How can an antibody grip a row of helices whose exposed side chains mix oily patches with negative charge? Leucines and aromatic rings need covering, while nearby aspartates need polar partners to replace any water they lose. That was the problem posed by this fragment of a TPR-containing, zinc-dependent protease from Enterobacteriaceae.

The target sequence: MGSNNYDLARKTLQPLLSADPQNAWYLDLATDIDLGQKKTADAINRLKNAREIRTNPVLQLNLANAYLQGGQAAEAAQILNRYTFSYKDDSNGWDSAGAG

The starting antibody Fv: VH: QVQLVQSGAEVKKPGASVKVSCKASGYAFTFYDISWVRQAPGQGIEWMGWINPNSGNTNYAQKVQGRVTMTTDRSTSTAYMDLRSLRSDDTAVYYCARQKPKFGGGPSLSGGMDVWGQGTTVTVSS VL: DVVMTQSPLSLPVTLGQPASISCRSSQSFGEGQILKGLNWFQQRPGQSPRRLIYKLSLRDSGVPDRFSGSGSGTDFTLKISRVEAEDVGFYYCMQSFQEPHTFGGGTKVEIK

Predicted complex (target, then binder):
Amino acid sequence: MGSNNYDLARKTLQPLLSADPQNAWYLDLATDIDLGQKKTADAINRLKNAREIRTNPVLQLNLANAYLQGGQAAEAAQILNRYTFSYKDDSNGWDSAGAG
Amino acid sequence: QVQLVQSGAEVKKPGASVKVSCKASGYAFTFYDISWVRQAPGQGIEWMGWINPNSGNTNYAQKVQGRVTMTTDRSTSTAYMDLRSLRSDDTAVYYCARQKPKFGGGPSLSGGMDVWGQGTTVTVSS
Amino acid sequence: DVVMTQSPLSLPVTLGQPASISCRSSQSFGEGQILKGLNWFQQRPGQSPRRLIYKLSLRDSGVPDRFSGSGSGTDFTLKISRVEAEDVGFYYCMQSFQEPHTFGGGTKVEIK
Repeated sequence: MGSNNYDLARKTLQPLLSADPQNAWYLDLATDIDLGQKKTADAINRLKNAREIRTNPVLQLNLANAYLQGGQAAEAAQILNRYTFSYKDDSNGWDSAGAG
Repeated sequence: QVQLVQSGAEVKKPGASVKVSCKASGYAFTFYDISWVRQAPGQGIEWMGWINPNSGNTNYAQKVQGRVTMTTDRSTSTAYMDLRSLRSDDTAVYYCARQKPKFGGGPSLSGGMDVWGQGTTVTVSS
Repeated sequence: DVVMTQSPLSLPVTLGQPASISCRSSQSFGEGQILKGLNWFQQRPGQSPRRLIYKLSLRDSGVPDRFSGSGSGTDFTLKISRVEAEDVGFYYCMQSFQEPHTFGGGTKVEIK
């Protein structure tokens, strides 16, 4: 794995995230870097504490993917089920929860 | 595993329509957009647009606007691209691809087209 | 629309040697390299495209670390540190910073 690309990306991101810690674009990039470096717990913790986590579908998706990477399929399913529950009944949504 | 499986090859005459399907599996279908692109023989890749399966919102490339309709069926986790008034220069391999949805009013930095279908060859000839 | 210009159009390489593909955009995508929606795709012969790199320099899961992306301003580069036989095919850059998303014209990598 070429971890220096992730390390450089994180070094560039850090001052931006420090200046604007709730910026959704920065949180999205931080998640990608964490998951690429297998720092799954860090990604989960950062996303759970994000101000927009309940209202931003991209951050919700990122959290679900982080849970799946960490082997926490039940937690991922809770997020996906909340999303599916917010819309018309969709027989596919529940069947897809095992795809992680 | 995340997978997109497309419908089979089509041969059409000019003036006809074609509807390509893209069945998703292995992920929460409504959480990602589906993009459509095409690749004419011996040529590069041309973006056609995307659909959000959750909202039904679409954005079509100007070159195909007015001739294309993108839809989804959430009960089958399937996206569709319907291209009308076919011309010979619509001959291409058509691909669906998954992408994160756009968020906020800022730049579109969502990850683009991380998983692709196998492609559907559409041939338009008289 | 943002025009993405790739070079070279054809890149014959020797197995085990490095390869470098350039992509240039017709406009800058804002401050900082990490906020650029610059992507790289590989299309092996007879296959659909596969994303290798997104957000300028992040490798997708399962992409070998011999692939790396970099760039600044309007100039971007995909590097393959040691070309393997399975790397033969076409490579495309794509900007996803603004719509319509636009691809470079492609670079054919082949073993000489």

The structures and binding effects here were a prediction model's plausible estimates, and none was measured. H: and L: mark the antibody's heavy and light chains, each numbered sequentially, and residues without a prefix belong to the target. A script chose each round's edits and applied them to the current lead, the best design so far.

## Round 1: Small polar residues

We began with H:T30V/H:S108Y/H:S110D. H:T30 grazed Y83 and D90, H:S108 brushed W25, and H:S110 had no steady partner. The combination was computed to be unfavorable. The model could not place the variant reliably, leaving no new contacts to explain why.

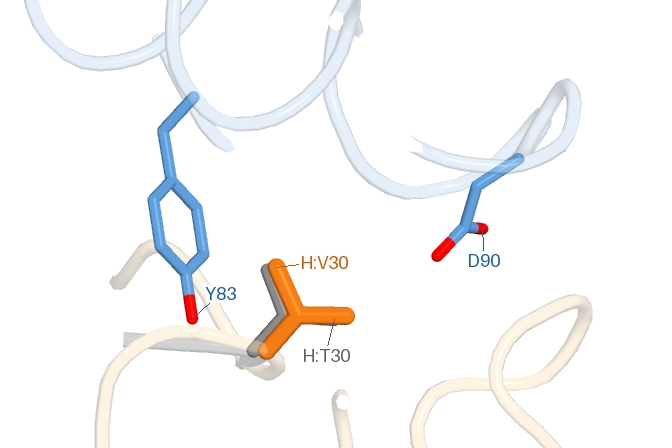
H:T30V near Y83 and D90, overlaid on the earlier pose, with the old side chain gray, the new one orange and target residues blue. The close-ups each come from a single predicted structure, whose polar contacts are dashed; only those that persist from model to model count as bonds in the text.

## Round 2: Two valines

In H:N54V/L:L58V, the original asparagine hydrogen-bonded to Y87, and the leucine lay against Y6, D32 and I33. Binding was predicted to be strongly impaired, and the pose became uncertain. Valine cannot form that hydrogen bond and is shorter than leucine, so either edit might have mattered.

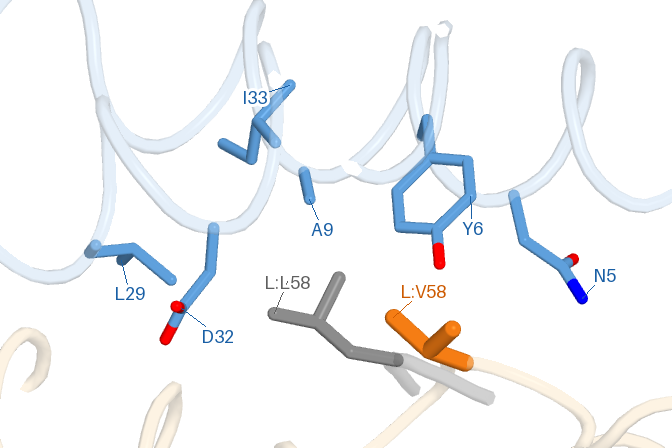
L:L58V beside Y6, D32 and I33.

## Round 3: Longer side chains

Next came H:G26R/H:P107M/L:S57K. The glycine had no regular contact, the proline rested on W25, and the serine skimmed N5 and A9. This was computed to be highly unfavorable. No dependable pose emerged, though longer side chains could have crowded the interface.

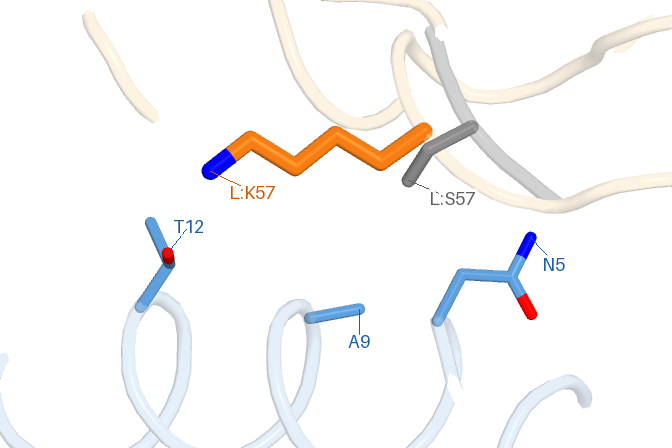
L:S57K near N5, A9 and T12.

## Round 4: Trading tyrosines

H:N54Y/H:S108Q/L:Y54L changed the partner of Y87, a light touch on W25, and a framework ring lying against D32. The edits were predicted to impair binding. With the placement unresolved, losing the ring beside D32 was only one possible cause.

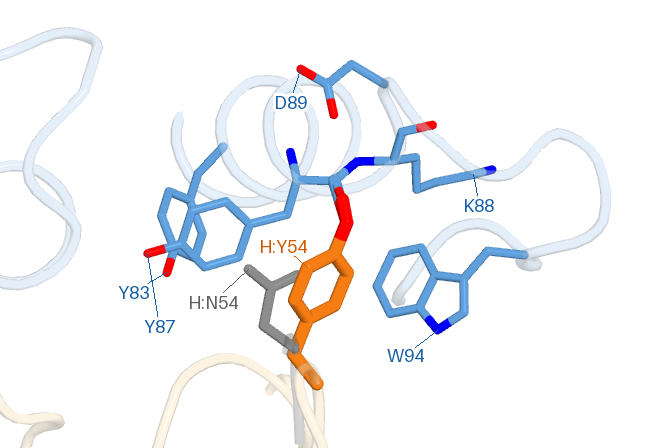
H:N54Y among Y83, Y87 and K88.

## Round 5: The first heavy loop

Before H:F29R/H:T30V/H:S108I, these positions only brushed the target, at N92, at Y83 and D90, and at W25 respectively. The computed effect was unfavorable, with no trustworthy pose. A phenylalanine here commonly anchors its own loop, so arginine may have disturbed the antibody itself.

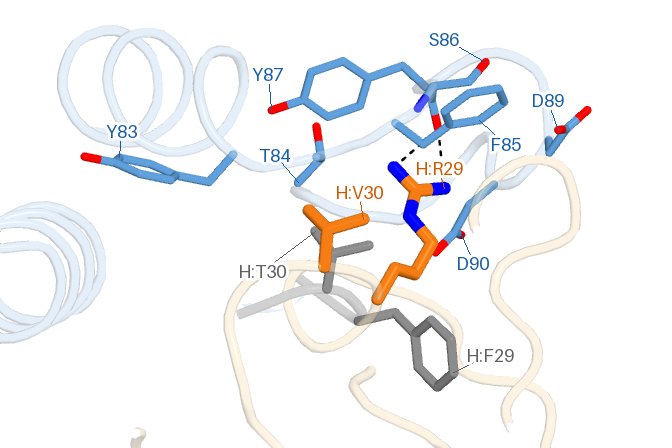
H:F29R/H:T30V near Y83, Y87 and D90.

## Round 6: Three loops at once

H:Y32L/H:P101R/L:I34L replaced a tyrosine that covered L61 and hydrogen-bonded to N65, a proline grazing V58 and L61, and an isoleucine against T12 and L29. The model predicted a large impairment of binding and could not settle on an arrangement. Removing a ring and bringing charge toward an oily patch were both plausible costs.

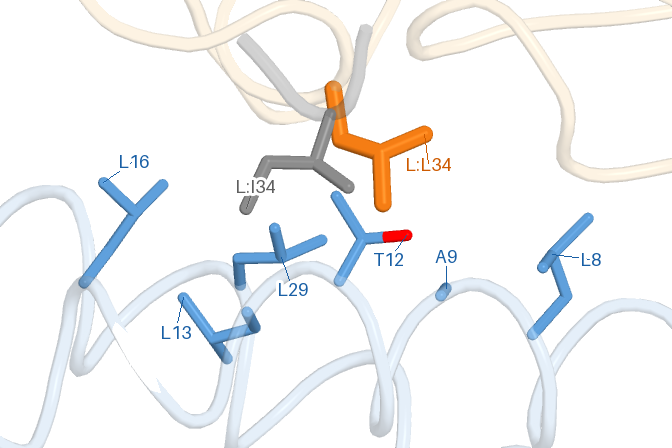
L:I34L facing T12, L16 and L29.

## Round 7: The target's amino terminus

H:T30V/H:N54Y/L:R59Y revisited the threonine near Y83 and the asparagine on Y87. L:R59 hydrogen-bonded to the backbone of G2 and, through its own backbone, to Y6. The set was computed to be unfavorable. Lost polar contacts might explain that, but the pose was too doubtful to check.

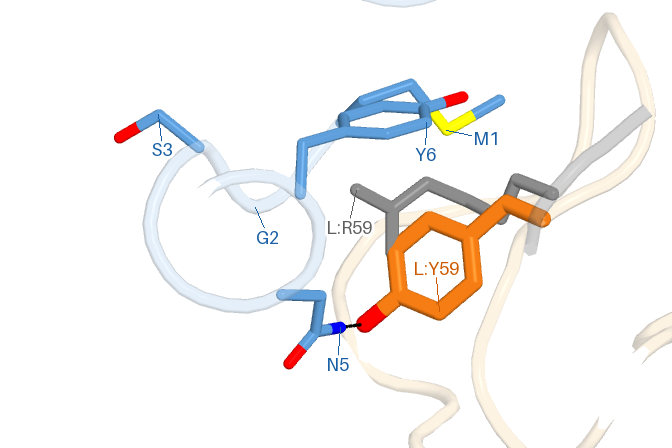
L:R59Y beside G2, N5 and Y6.

## Round 8: Neighboring rings

With H:F31M/H:Y32F/H:G106L, we came to a phenylalanine nestled among Q60, L61, L80 and Y83, the tyrosine on L61 and N65, and a glycine without steady contacts. Predicted binding was severely impaired, and no reliable complex formed in the model. Methionine may have filled the hollow poorly, and phenylalanine lacked the hydroxyl to reach N65.

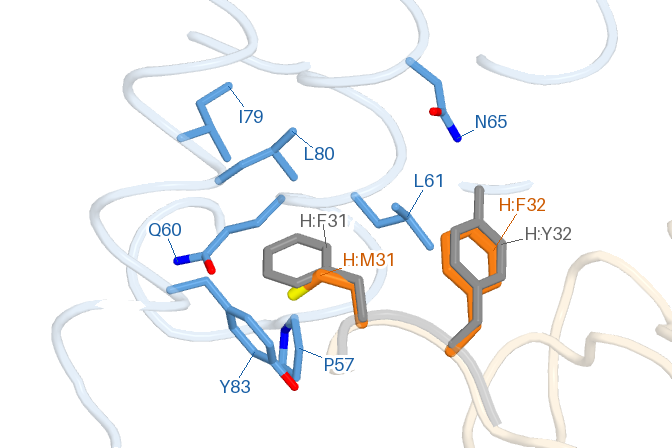
H:F31M/H:Y32F overlaid on the earlier pose near L61, N65, L80 and Y83.

## Round 9: Opposite charges

H:G26D/H:Y27R altered two residues that had no lasting contact with the target. The pair was computed to be unfavorable and left the pose in doubt. Contacts offered no explanation, although both residues may have helped shape their loop.

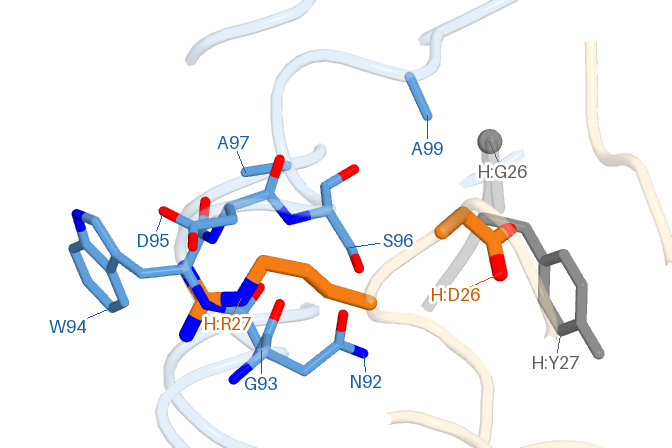
H:G26D/H:Y27R overlaid on the earlier pose near N92, W94 and D95.

## Round 10: Beside the aspartates

L:K55N/L:L58T exchanged a lysine that formed salt bridges with D28 and D32, and the leucine against Y6, D32 and I33. These edits were predicted to impair binding greatly. The variant could not be placed with confidence, but neutral asparagine would presumably have left the acids less well compensated. As in round 2, L:L58 had also been shortened.

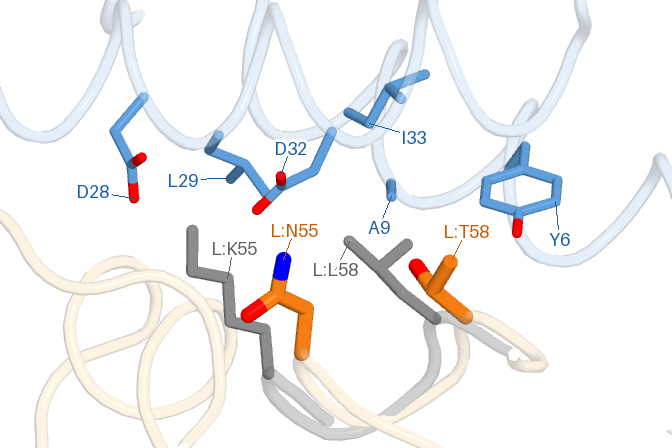
L:K55N/L:L58T overlaid on the earlier pose near Y6, D28, D32 and I33.

## Round 11: Proline and tyrosine

In H:F103P/L:L35Y, the old phenylalanine leaned on V58 and the old leucine on Y26. The pair was computed to be highly favorable and became the current lead.

The pose shifted. H:P103 sat against A24, W25, D28 and V58, with a backbone hydrogen bond to N56, while L:Y35 met W25. That tryptophan also gained contact with H:K102 and a backbone hydrogen bond from H:G105, as H:P107 and H:L109 drew away. Proline restricts the backbone and may have held the loop in a fitting shape, though the two edits were not separated.

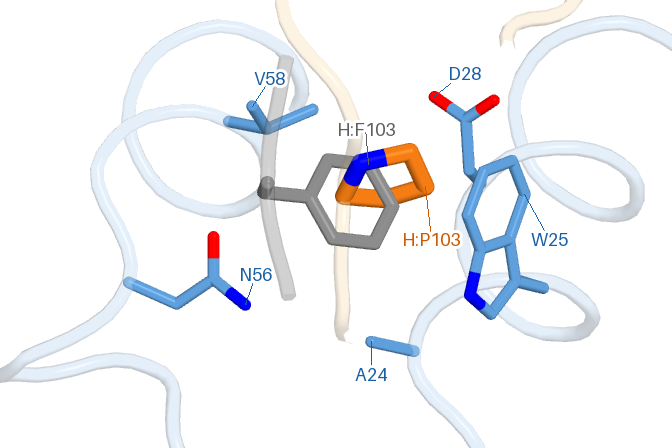
H:F103P among A24, W25, D28, N56 and V58.

## Round 12: Around the rim

H:G104S/H:L109Y/L:R59L involved only faint contacts: the glycine with A24 and W25, the leucine with W25, and the arginine, by now, with S3, N5 and Y6. The trio was predicted to improve binding and was carried forward. The new residues brushed nearly the same neighbors, so the contacts did not account for the gain.

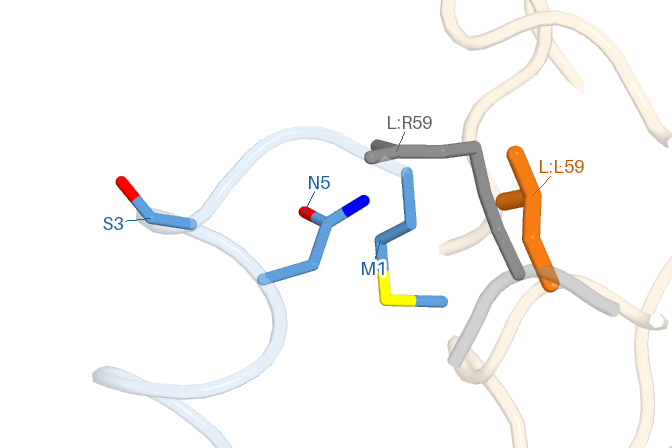
L:R59L near M1, S3 and N5.

## Round 13: Glycine in, glycine out

Then came H:N54G/L:G32Y. In the current lead, the asparagine lay against Y83 and hydrogen-bonded to it, while the glycine grazed L16. The computed effect was about neutral, so neither edit was kept. H:G54 only skimmed D90, and L:Y32 only skimmed Y26. Either both edits mattered little or their effects cancelled.

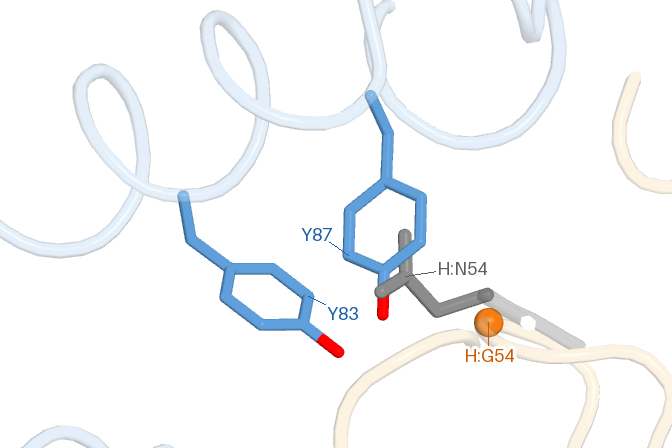
H:N54G beside Y83 and Y87.

## Round 14: The third loops

H:P103F/L:H101Y replaced the proline seated between W25 and V58 and a histidine with no steady partner. The result was computed to be strongly unfavorable.

H:F103 touched the same four residues but lacked the backbone bond to N56, and L:Y101 found no partner. The pose moved, bringing H:P107 onto W25 while breaking the contacts of H:K102 with W25 and H:N54 with Y83. This suggested that loop geometry mattered more than side-chain area.

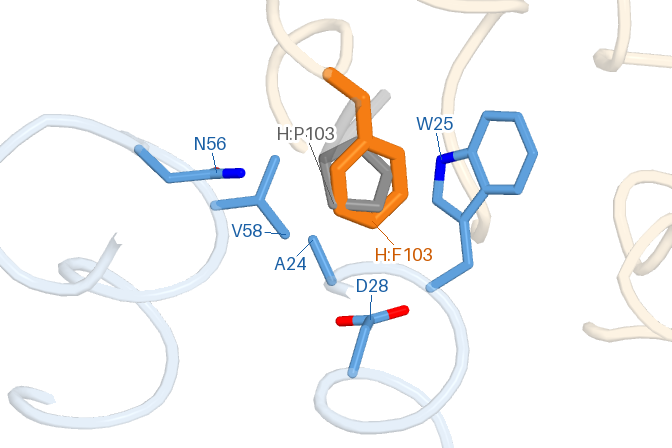
H:P103F against A24, W25, D28 and V58, with N56 nearby.

## Round 15: The first light loop

Before L:Y35L/L:K36G, the tyrosine rested on L29 and the lysine had no consistent contact. The model predicted that this would impair binding.

L:L35 reached T12 and L29, L:G36 brushed W25, and H:P107 and L:K55 gained some packing. However, the hydrogen bonds to N56 and Y83 disappeared, along with the H:K102 contact on W25. The light loop may therefore have helped position the heavy chain.

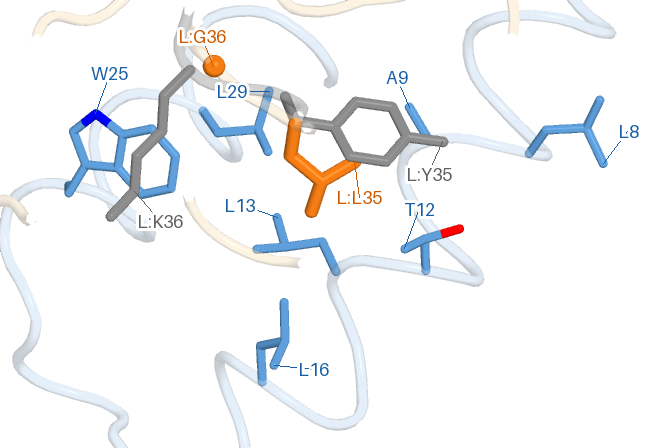
L:Y35L/L:K36G near T12, W25 and L29.

## Round 16: Two aromatic rings

H:P103F/L:L59Y again changed the proline beside W25, this time with a leucine that lightly touched N5 and Y6. The pair was computed to be unfavorable.

L:Y59 met G2 and formed hydrogen bonds with N5 and Y6, and L:L58 gained contact with D32. Yet the N56 bond and the H:K102 contact on W25 were lost again. Their repeated loss with H:F103 strengthened the inference that proline organized this loop.

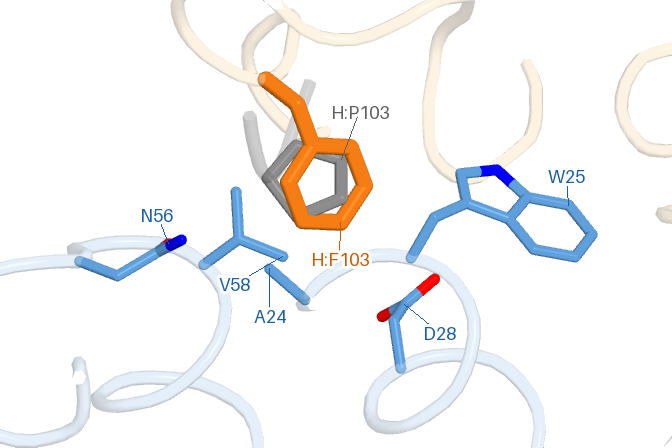
H:P103F among A24, W25, D28, N56 and V58.

## Round 17: Arginine and methionine

H:Y32R/L:L59M replaced the ring covering L61 and the leucine at the fringe near N5 and Y6. A large impairment of binding was predicted, and the pose became unreliable. Arginine was probably a poor partner for oily L61, although methionine's share remained unknown.

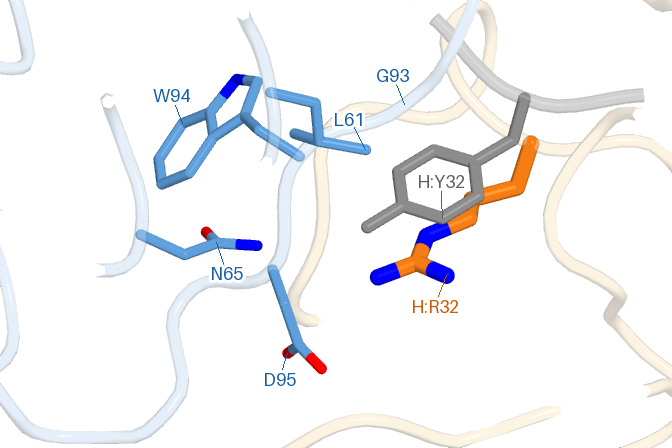
H:Y32R near L61 and N65.

## Round 18: Two light loops

In L:G32Y/L:F97L, the glycine grazed L16 and the phenylalanine had no steady target contact. The edits were predicted to improve binding, and the variant became the current lead.

The pose shifted, and L:Y32 settled against L16, Y26 and L29, hydrogen-bonding to the backbone of W25. L:L97 stayed clear of the target. Tyrosine suited this oily patch with its polar edge, but it had made little contact in round 13. Its fit may have depended on L:F97L, on retaining H:N54, or on both.

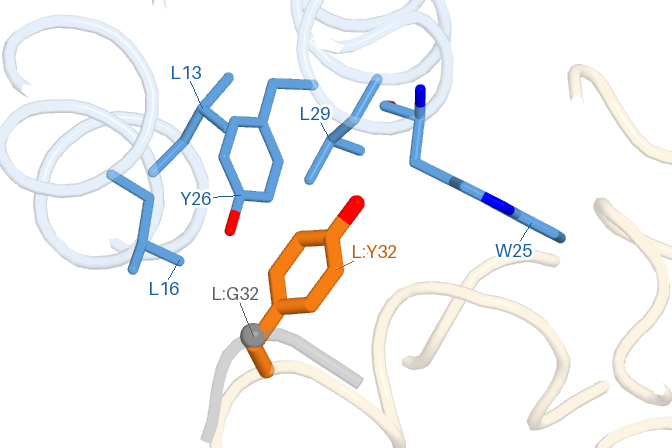
L:G32Y among L13, L16, W25, Y26 and L29.

## What the target wanted

The best design overall came from round 18 and carried H:F103P/H:G104S/H:L109Y and L:G32Y/L:L35Y/L:R59L/L:F97L. Its interface was modelled with confidence, and its predicted binding was greatly improved over the start.

Its sequence: VH: QVQLVQSGAEVKKPGASVKVSCKASGYAFTFYDISWVRQAPGQGIEWMGWINPNSGNTNYAQKVQGRVTMTTDRSTSTAYMDLRSLRSDDTAVYYCARQKPKPSGGPSYSGGMDVWGQGTTVTVSS VL: DVVMTQSPLSLPVTLGQPASISCRSSQSFGEYQIYKGLNWFQQRPGQSPRRLIYKLSLLDSGVPDRFSGSGSGTDFTLKISRVEAEDVGFYYCMQSLQEPHTFGGGTKVEIK

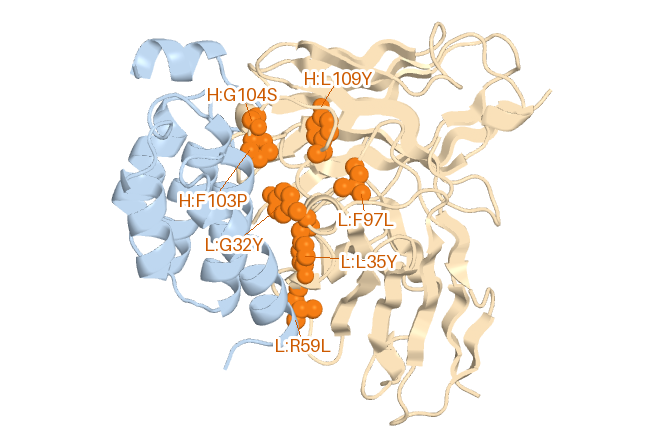
The whole final complex, with the target pale blue, the binder pale orange and side chains that differ from the start as orange spheres.

The predictions favored a closely fitted loop around W25, with proline at H:103, its backbone bonded to N56, and H:K102 and H:S104 meeting the tryptophan. They favored positive charge at D28 and D32, supplied by H:K100, which was never edited, and L:K55. Aromatic rings covered the oily patches: H:F31 and H:Y32 around L61, and L:Y32 and L:Y35 around L29. L:L58 provided a nonpolar partner for Y6.

The predictions argued against phenylalanine at H:103, removing the L:K55 charge, shortening L:L58, or replacing the tyrosines at H:32 and L:35. Every edit came with others, so these preferences remained inferences. Extra contacts at the rim did not make up, in the model, for a disturbed fit around W25.